# Designing a minibinder against a Gleimia YgjP-like protein

The target is a YgjP-like metallopeptidase domain-containing protein from Gleimia.

Target sequence: MVDFTLYPSPPVFLRTPVFLRAQPAWWVAGSLVTVADLSTYANQPILFRGRNFKLTADTLYLRDVETLSEEAMQRALGQILKARINAMLPMLNDRFEAEPARISIKRMKTRWGSCRPDRRTLSINLHLVHLADELLEYVLVHEYAHFFARGHGRDFYQLMDQHCPDWKQRRKLLNAAVKG

Starting binder: GDDDDDDSDSKILTKEEAEAAFAVMKKMVKELKYAVESGDIEKAEALVLQLLKYLRQLKPYVKANKSTDPELHETYLEIEIYLPKVVVKLSEAQ

The two are predicted to dock like this:
């Protein structure tokens, strides 16, 4: 199990929505987006979609926006993160020649992710939904590496060097995202 | 088609265009830091919106050139990480 306890606080962009020029906005996938009703979607290019959402470069389309609760928003964020993770799985599974039996998305207080290698289970922090794909990928590679290396010794860092050569830069950026 | 808007992220800049855009963005980040420190909310909001537009414009180039232009890739991510901190600060000031 990997532990990022040195960074116990959620990123400041979890203080959502934020208001710019009196308009509410949310950080999703490294971009600031507004929320609109799914019925108003027309033909903008879609970055990610699911049954109940469409995410474009500047807009998150959701059902029933006028009655949107915090719980419904958190569920939508979880669905978005799941869609982004699922888009990365084929490449990761191929590179590692392994796949998780289960990936759980959770609110985690002290770490970005964890791995149970005996059960091939990954847990991924919901707060990663706010960050760019490169940082999400770094966390996934980190947790996949634990299928083959239990600690953070030489074998673990060799896997990181192989599968995410710029991992030191990404770790630095991820750490910077928490400070603030 | 249906992709005609100022937010189209499908077009990939040339290397020269991307480098020029990054140079402008670096200057804007310095201006943004100063605007935030001095409490110039209106200027800071305008700079944030402009930076977000540049980030969307650059995203295809950065994705296509991650291995060949790692310095620009790192700069892109640093700005993406910095902007949320500024937006929260501006939102709280209002």
């Amino acid at each position: 199990m990997v532990d990022f306890t040195l960074y116990p606080s959620p990123p400041v962009f979890l203080r959502t929505p934020v208001f710019l020029r009196a308009q509410p906005a949310w950080w999703v996938a490294g971009s600031l987006v507004t929320v609109a009703d799914l019925s108003t979607y027309a033909n903008q290019p879609i970055l990610f979609r699911g049954r109940n959402f469409k995410l474009t470069a500047d807009t998150l389309y959701l059902r029933d926006v006028e009655t949107l609760s915090e719980e419904a928003m958190q569920r939508a964020l979880g669905q978005i993160l799941k869609a982004r993770i699922n888009a990365m799985l084929p490449m990761l599974n191929d590179r590692f020649e392994a796949e998780p039996a289960r990936i759980s998305i959770k609110r985690m207080k002290t770490r970005w992710g964890s791995c149970r290698p005996d059960r091939r289970t990954l847990s991924i922090n919901l707060h990663l939904v706010h960050l760019a794909d490169e940082l999400l990928e770094y966390v996934l590679v980190h947790e996949y590496a634990h299928f083959f290396a239990r600690g953070h010794g030489r074998d673990f860092y060799q896997l990181m060097d192989q599968h995410c050569p710029d991992w030191k830069q990404r770790r630095k950026l991820l750490n910077a995202a928490v400070k603030g | 088609g249906d992709d005609d808007d100022d937010d189209s992220d499908s077009k990939i800049l040339t290397k020269e265009e991307a480098e020029a855009a990054f140079a402008v963005m670096k200057k804007m980040v310095k201006e943004l830091k100063y605007a935030v420190e001095s409490g110039d909310i209106e200027k800071a909001e305008a700079l944030v919106l402009q930076l977000l537009k540049y980030l969307r414009q650059l995203k295809p180039y950065v994705k296509a050139n991650k291995s060949t232009d790692p310095e620009l890739h790192e700069t892109y991510l640093e700005i993406e990480i910095y902007l949320p901190k500024v937006v929260v600060k501006l939102s709280e000031a209002q």

None of these binders has been made or tested, so all structures and binding effects are predictions.

## Helices 3 and 4, around target A176 and W27

The first step is K85L in binder helix 4, where the lysine hydrogen-bonds to the backbone of target A176 and K179. Predicted binding is about the same. Leucine gives up those bonds and only grazes target A176, which suggests they contribute little. The starting sequence remains the working design, the best so far and the basis for the next step.

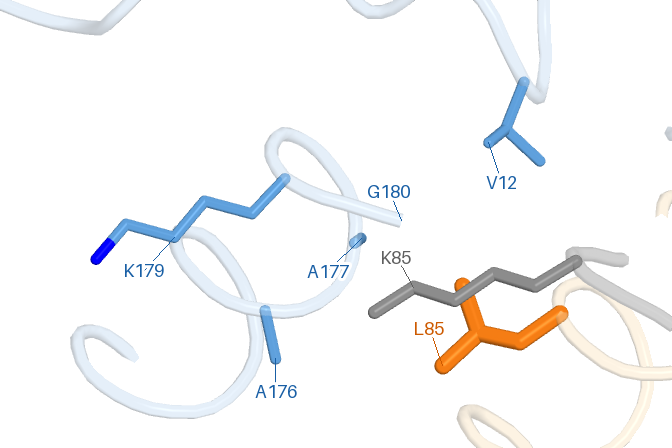
K85L near target A176 and K179, with the old side chain gray, the new one orange and target residues blue. These views use one predicted model apiece and draw its polar contacts as dashes; only those that persist from model to model count as bonds in the text.

Next come K66E, I81R, K85E and L90A together. In helix 3, K66 forms a salt bridge with target E137; in helix 4, I81 rests against target L135, A176 and A177, K85 bonds to the target backbone, and L90 meets target L20. The variant is predicted to bind worse and is dropped. It cannot be placed reliably on the target. Putting arginine into a nonpolar patch is one plausible cause, but no substitution is isolated.

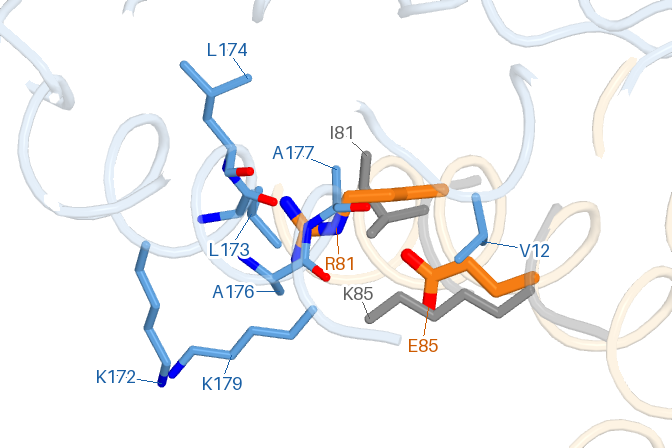
I81R and K85E, overlaid on the earlier design's pose, near target L173, A176 and K179.

L52I alters a helix 3 leucine lying against target W27 and L32. With no real change in predicted binding, L52 stays. Isoleucine keeps the contact with target L32 and loses W27, so a different hydrophobic shape seems tolerable.

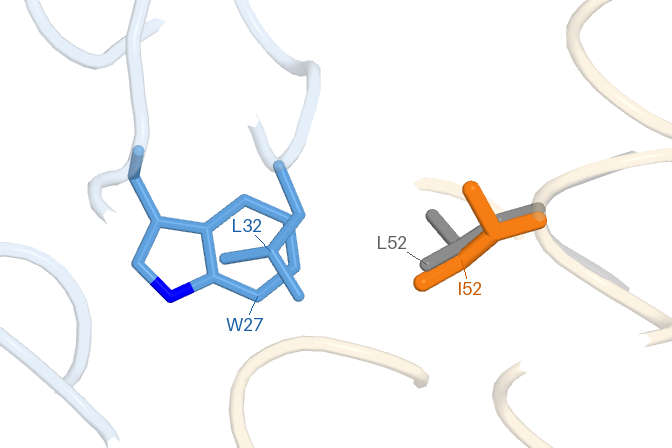
L52I beside target W27 and L32.

L52D puts an acid at the same site by target W27 and L32. This is computed to be unfavorable and is set aside. No dependable binding geometry emerges, perhaps because a carboxylate is costly to strip of water against nonpolar side chains.

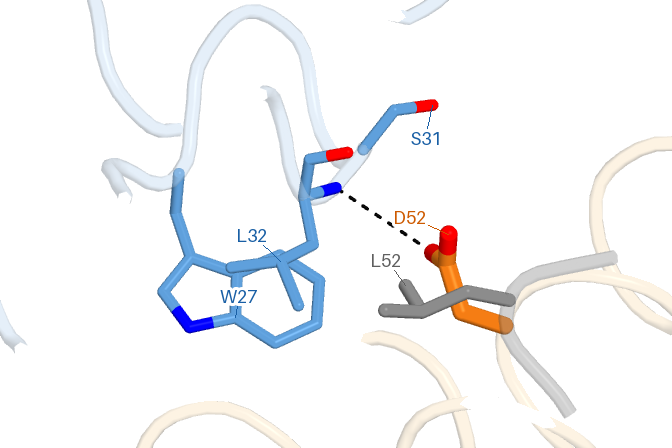
L52D with target W27, S31 and L32.

## Helix 4, from target W27 to L173

P84M replaces a helix 4 proline that touches target F13 and W27. The result is a large predicted gain, and M84 enters the working design. Methionine contacts target W27, G30 and L131, while binder K59 gains a hydrogen bond to the backbone of target A29. The longer side chain probably fills space that proline cannot reach, and removing proline may also steady the helix.

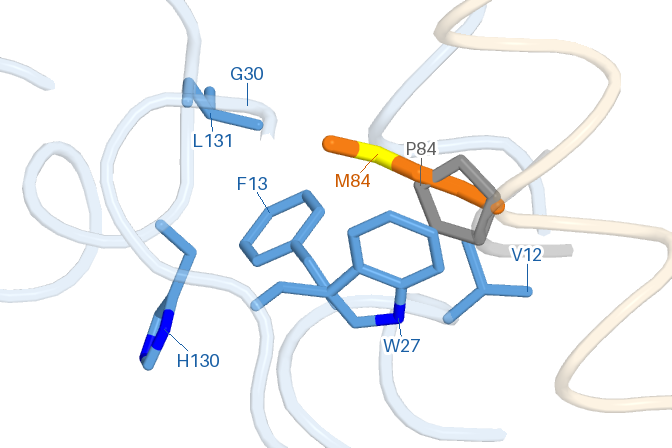
P84M among target F13, W27, G30 and L131.

M84V swaps that methionine, with its reach to target G30 and L131, for a short branched residue. The variant is a far poorer predicted binder, so M84 stays. Valine touches target F13 and W27, as proline did, and binder H73 and L77 lose contact with target E134. Simply avoiding proline appears insufficient: reach likely matters, though valine is also a modest helix former.

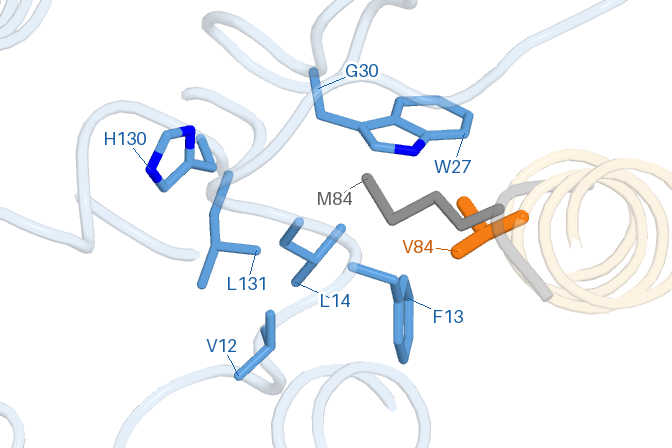
M84V among target F13, W27 and L131.

E80Q neutralizes a helix 4 glutamate resting on target G30. Predicted binding holds level, and E80 is retained. Glutamine adds a hydrogen bond to the backbone of target G30, but binder K59 loses its bond to target A29, possibly an even trade.

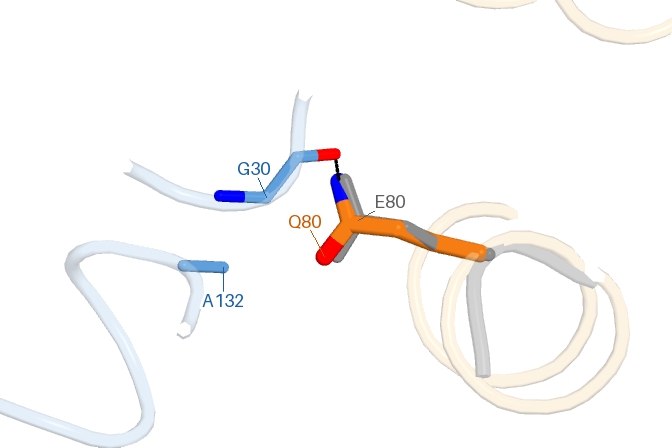
E80Q beside target G30 and A132.

Earlier in helix 4, E74I replaces a glutamate that contacts target Q169. It is predicted to improve binding and joins the working design. Isoleucine keeps that contact and adds target L173, while binder H73 shifts from target E134 to a hydrogen bond with target D166. Extra hydrophobic contact with the target leucine is the likely benefit.

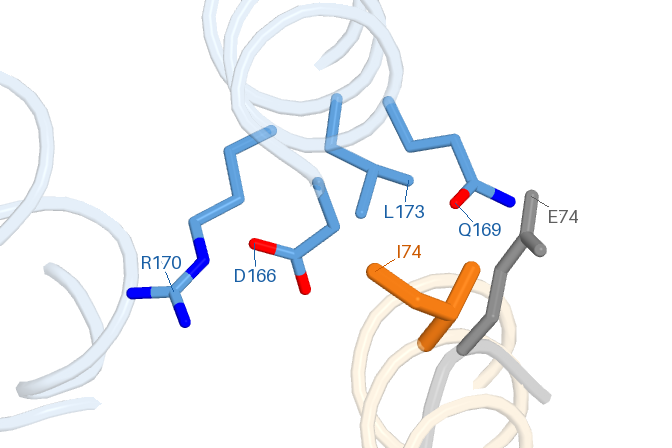
E74I near target D166, Q169 and L173.

E80Q returns on this new background, where the glutamate still lies against target G30. Again the prediction is essentially unchanged, and E80 stays. The hydrogen bond to target G30 reappears, and this time binder R56 loses its bond to the backbone of target L32. An added hydrogen bond need not be a net benefit.

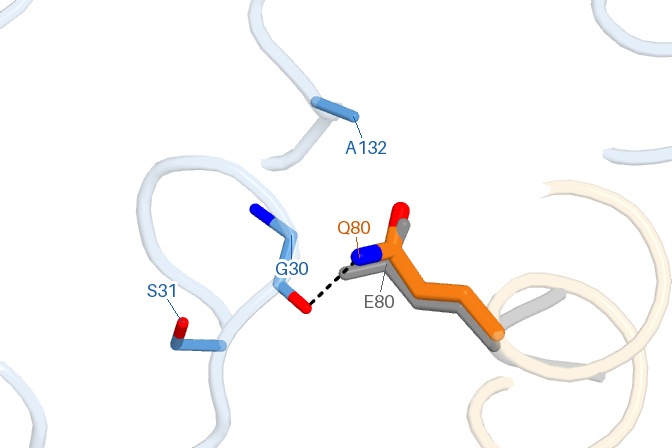
E80Q with target G30, S31 and A132.

## Along both helices, from target L20 to E134

The next step combines A46L, L77D, K85Q and V87L. A46 in helix 3 brushes target R21. In helix 4, L77 contacts target E134 and L173, K85 bonds to the target backbone, and V87 sits against target V18, L20 and W27. A large predicted loss follows, and the set is discarded. The modelled complex is too uncertain to assign contacts. Aspartate beside the acidic target E134 is a reasonable suspect, although the other substitutions may contribute.

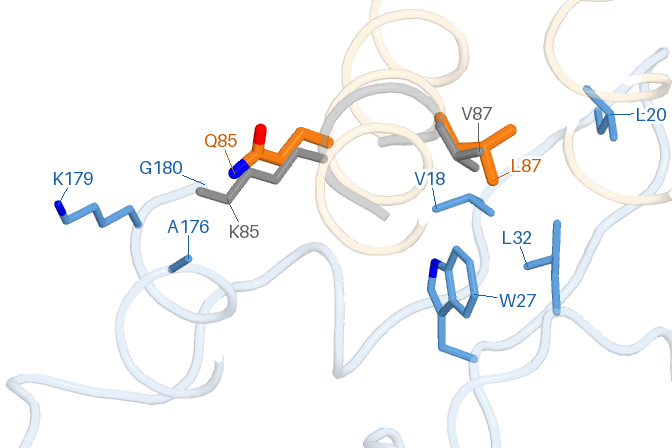
V87L and K85Q with target V18, L20, W27, A176 and K179.

E80D shortens the acid that touches target G30. The computed effect is neutral, leaving E80 in place. Aspartate still reaches the same glycine, suggesting that exact length matters little here.

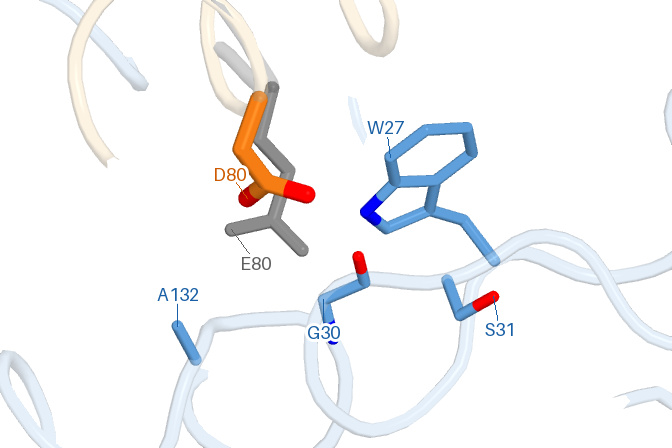
E80D near target W27, G30 and S31.

Near the end of helix 4, E92D changes a residue with no lasting target contact. Predicted binding hardly moves, and the substitution is not kept. Aspartate forms a salt bridge with target R15, but a pair at the rim may gain little over interacting with water.

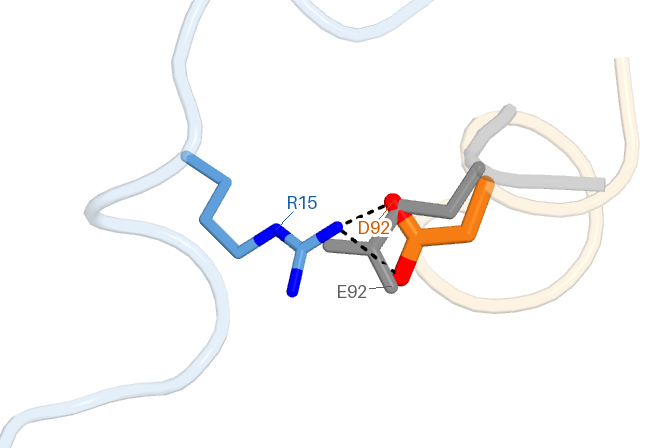
E92D and target R15.

M84E introduces a charge where methionine now contacts target F13, W27 and L131. It is predicted to impair binding, so methionine remains. Of those partners, glutamate keeps only W27. Its length resembles methionine's, which implies that the site needs nonpolar character as well as reach.

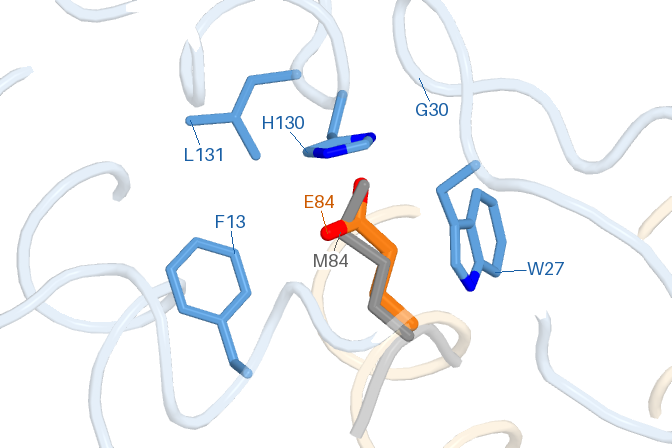
M84E among target F13, W27 and L131.

In helix 3, L49M replaces a leucine lying along target R21. The variant is predicted to bind about as well and is not adopted. Methionine meets target L20 instead, apparently exchanging one contact for a comparable one.

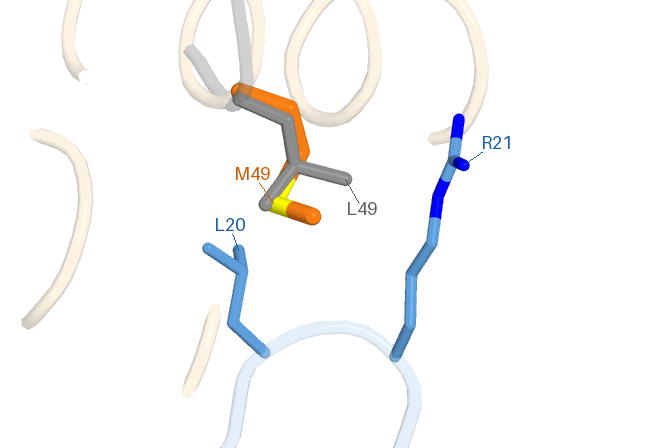
L49M beside target L20 and R21.

K63R, I74T, L77E and E92T arrive together. K63 in helix 3 pairs with target D133, I74 contacts target Q169 and L173, L77 contacts target E134 and L173, and E92 has no stable partner. The combination is computed to be strongly unfavorable and is dropped. Binder R63 and T74 make only glancing contacts, while E77 brings its negative charge close to target E134. Repulsion, lost packing and the missing salt bridge could all contribute.

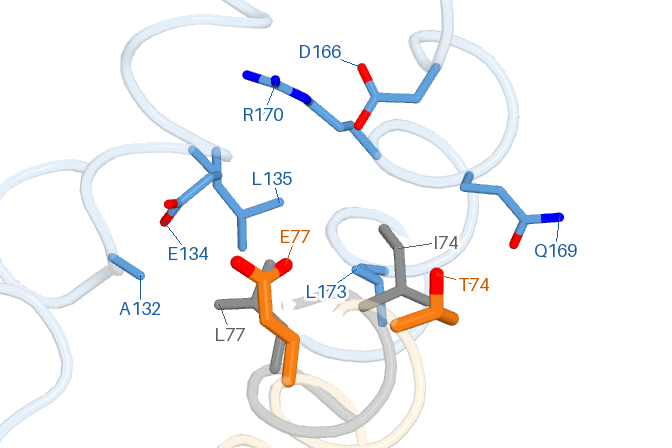
L77E and I74T near target E134, Q169 and L173.

Another step makes L77R, L83M, K85Y and S91G, all in helix 4. L77 and K85 have the partners already described, L83 skims target W27, and S91 touches target V18 and F19, hydrogen-bonding to the latter's backbone. This variant is predicted to bind far worse, and the working design stands. Binder R77 gains a salt bridge with target E134, M83 meets target W27 and Y85 meets target G180. However, the backbone bonds from binder positions 85 and 91 vanish, and I74 loses target L173. These losses may outweigh the new contacts, but their separate costs are unknown.

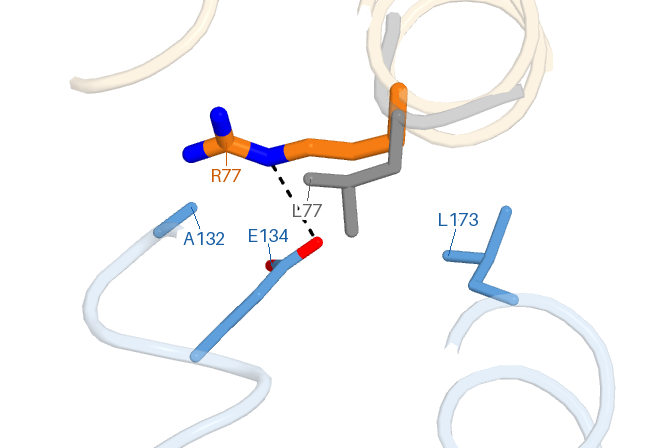
L77R beside target E134 and L173.

## Around the target strand leading to R21

I41L, L49E, H73V and V88G span helices 3 and 4. I41 has no persistent target contact, L49 lies along target R21, H73 hydrogen-bonds to target D166, and V88 lightly touches target V18. Together they give a predicted gain, and all are carried forward. Binder E49 adds a salt bridge with target R21, V73 contacts target E134, G88 grazes target V12, and L41 remains unengaged. Binder Q94 also gains hydrogen bonds to the backbone of target F19 and A22. The charge pair and the newly anchored C-terminus are plausible reasons, though no single substitution can take the credit.

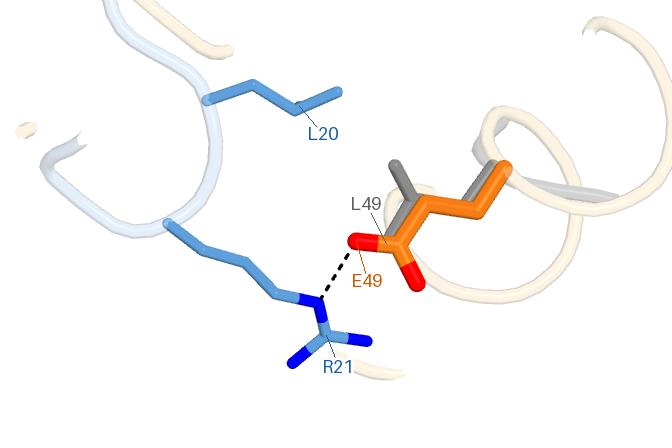
L49E beside target L20 and R21.

S10E, A20T, R56K and V87L follow. S10 and A20, in helices 1 and 2, have no regular target partners. R56 in helix 3 bonds to the backbone of target L32 and touches target A57 and D58, while V87 contacts target V18, W27 and L32. Predicted binding is comparable, so none is kept. Binder K56 only brushes target D58 and L87 loses target W27, but binder E45 and E49 pick up target L20, which may compensate.

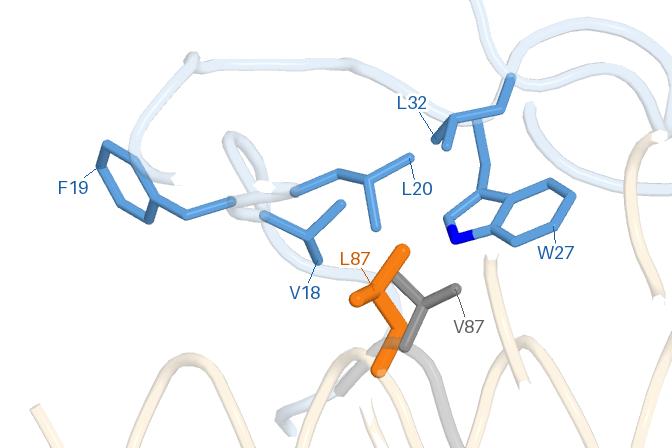
V87L among target V18, W27 and L32.

## The interface as a whole

The best design overall carries I41L, L49E, H73V, E74I, P84M and V88G, and is predicted to bind far better than the starting sequence.

Final binder: GDDDDDDSDSKILTKEEAEAAFAVMKKMVKELKYAVESGDLEKAEALVEQLLKYLRQLKPYVKANKSTDPELVITYLEIEIYLMKVVGKLSEAQ

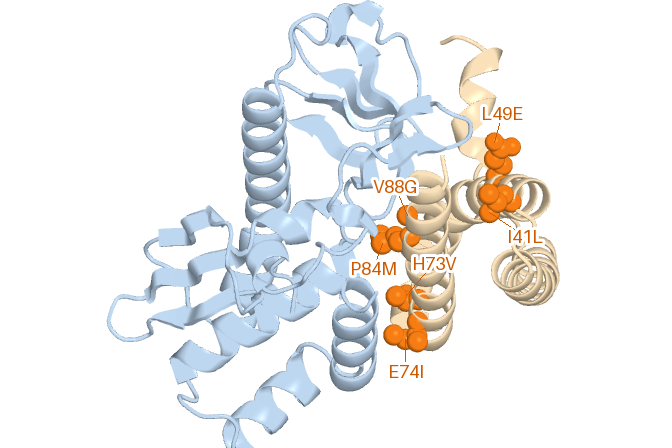
The final complex, with the target pale blue, the binder pale orange and side chains that differ from the start as orange spheres.

The predictions favor a largely hydrophobic face on binder helix 4. The clearest preference is at position 84, where long, nonpolar methionine reaches target W27 and L131 and outperforms proline, valine and glutamate. Isoleucine is favored over glutamate at 74, joining binder L77 and I81 around target L173. On helix 3, position 52 accepts leucine or isoleucine against target L32.

Polar contacts surround this face in the model: binder E45 and E49 pair with target R21, K63 pairs with target D133, and S91 and Q94 bond to the backbone of target F19. Their individual value is untested. Extra polar bonds from binder positions 80 and 92 bring no predicted benefit, and K85 can give way to leucine with little effect.

The predictions argue against acids at binder positions 52 and 84, and against a short side chain at 84. Every variant with a charge at 77 or 81 is also a poorer predicted binder, though always alongside other substitutions, so keeping both hydrophobic is the safer choice.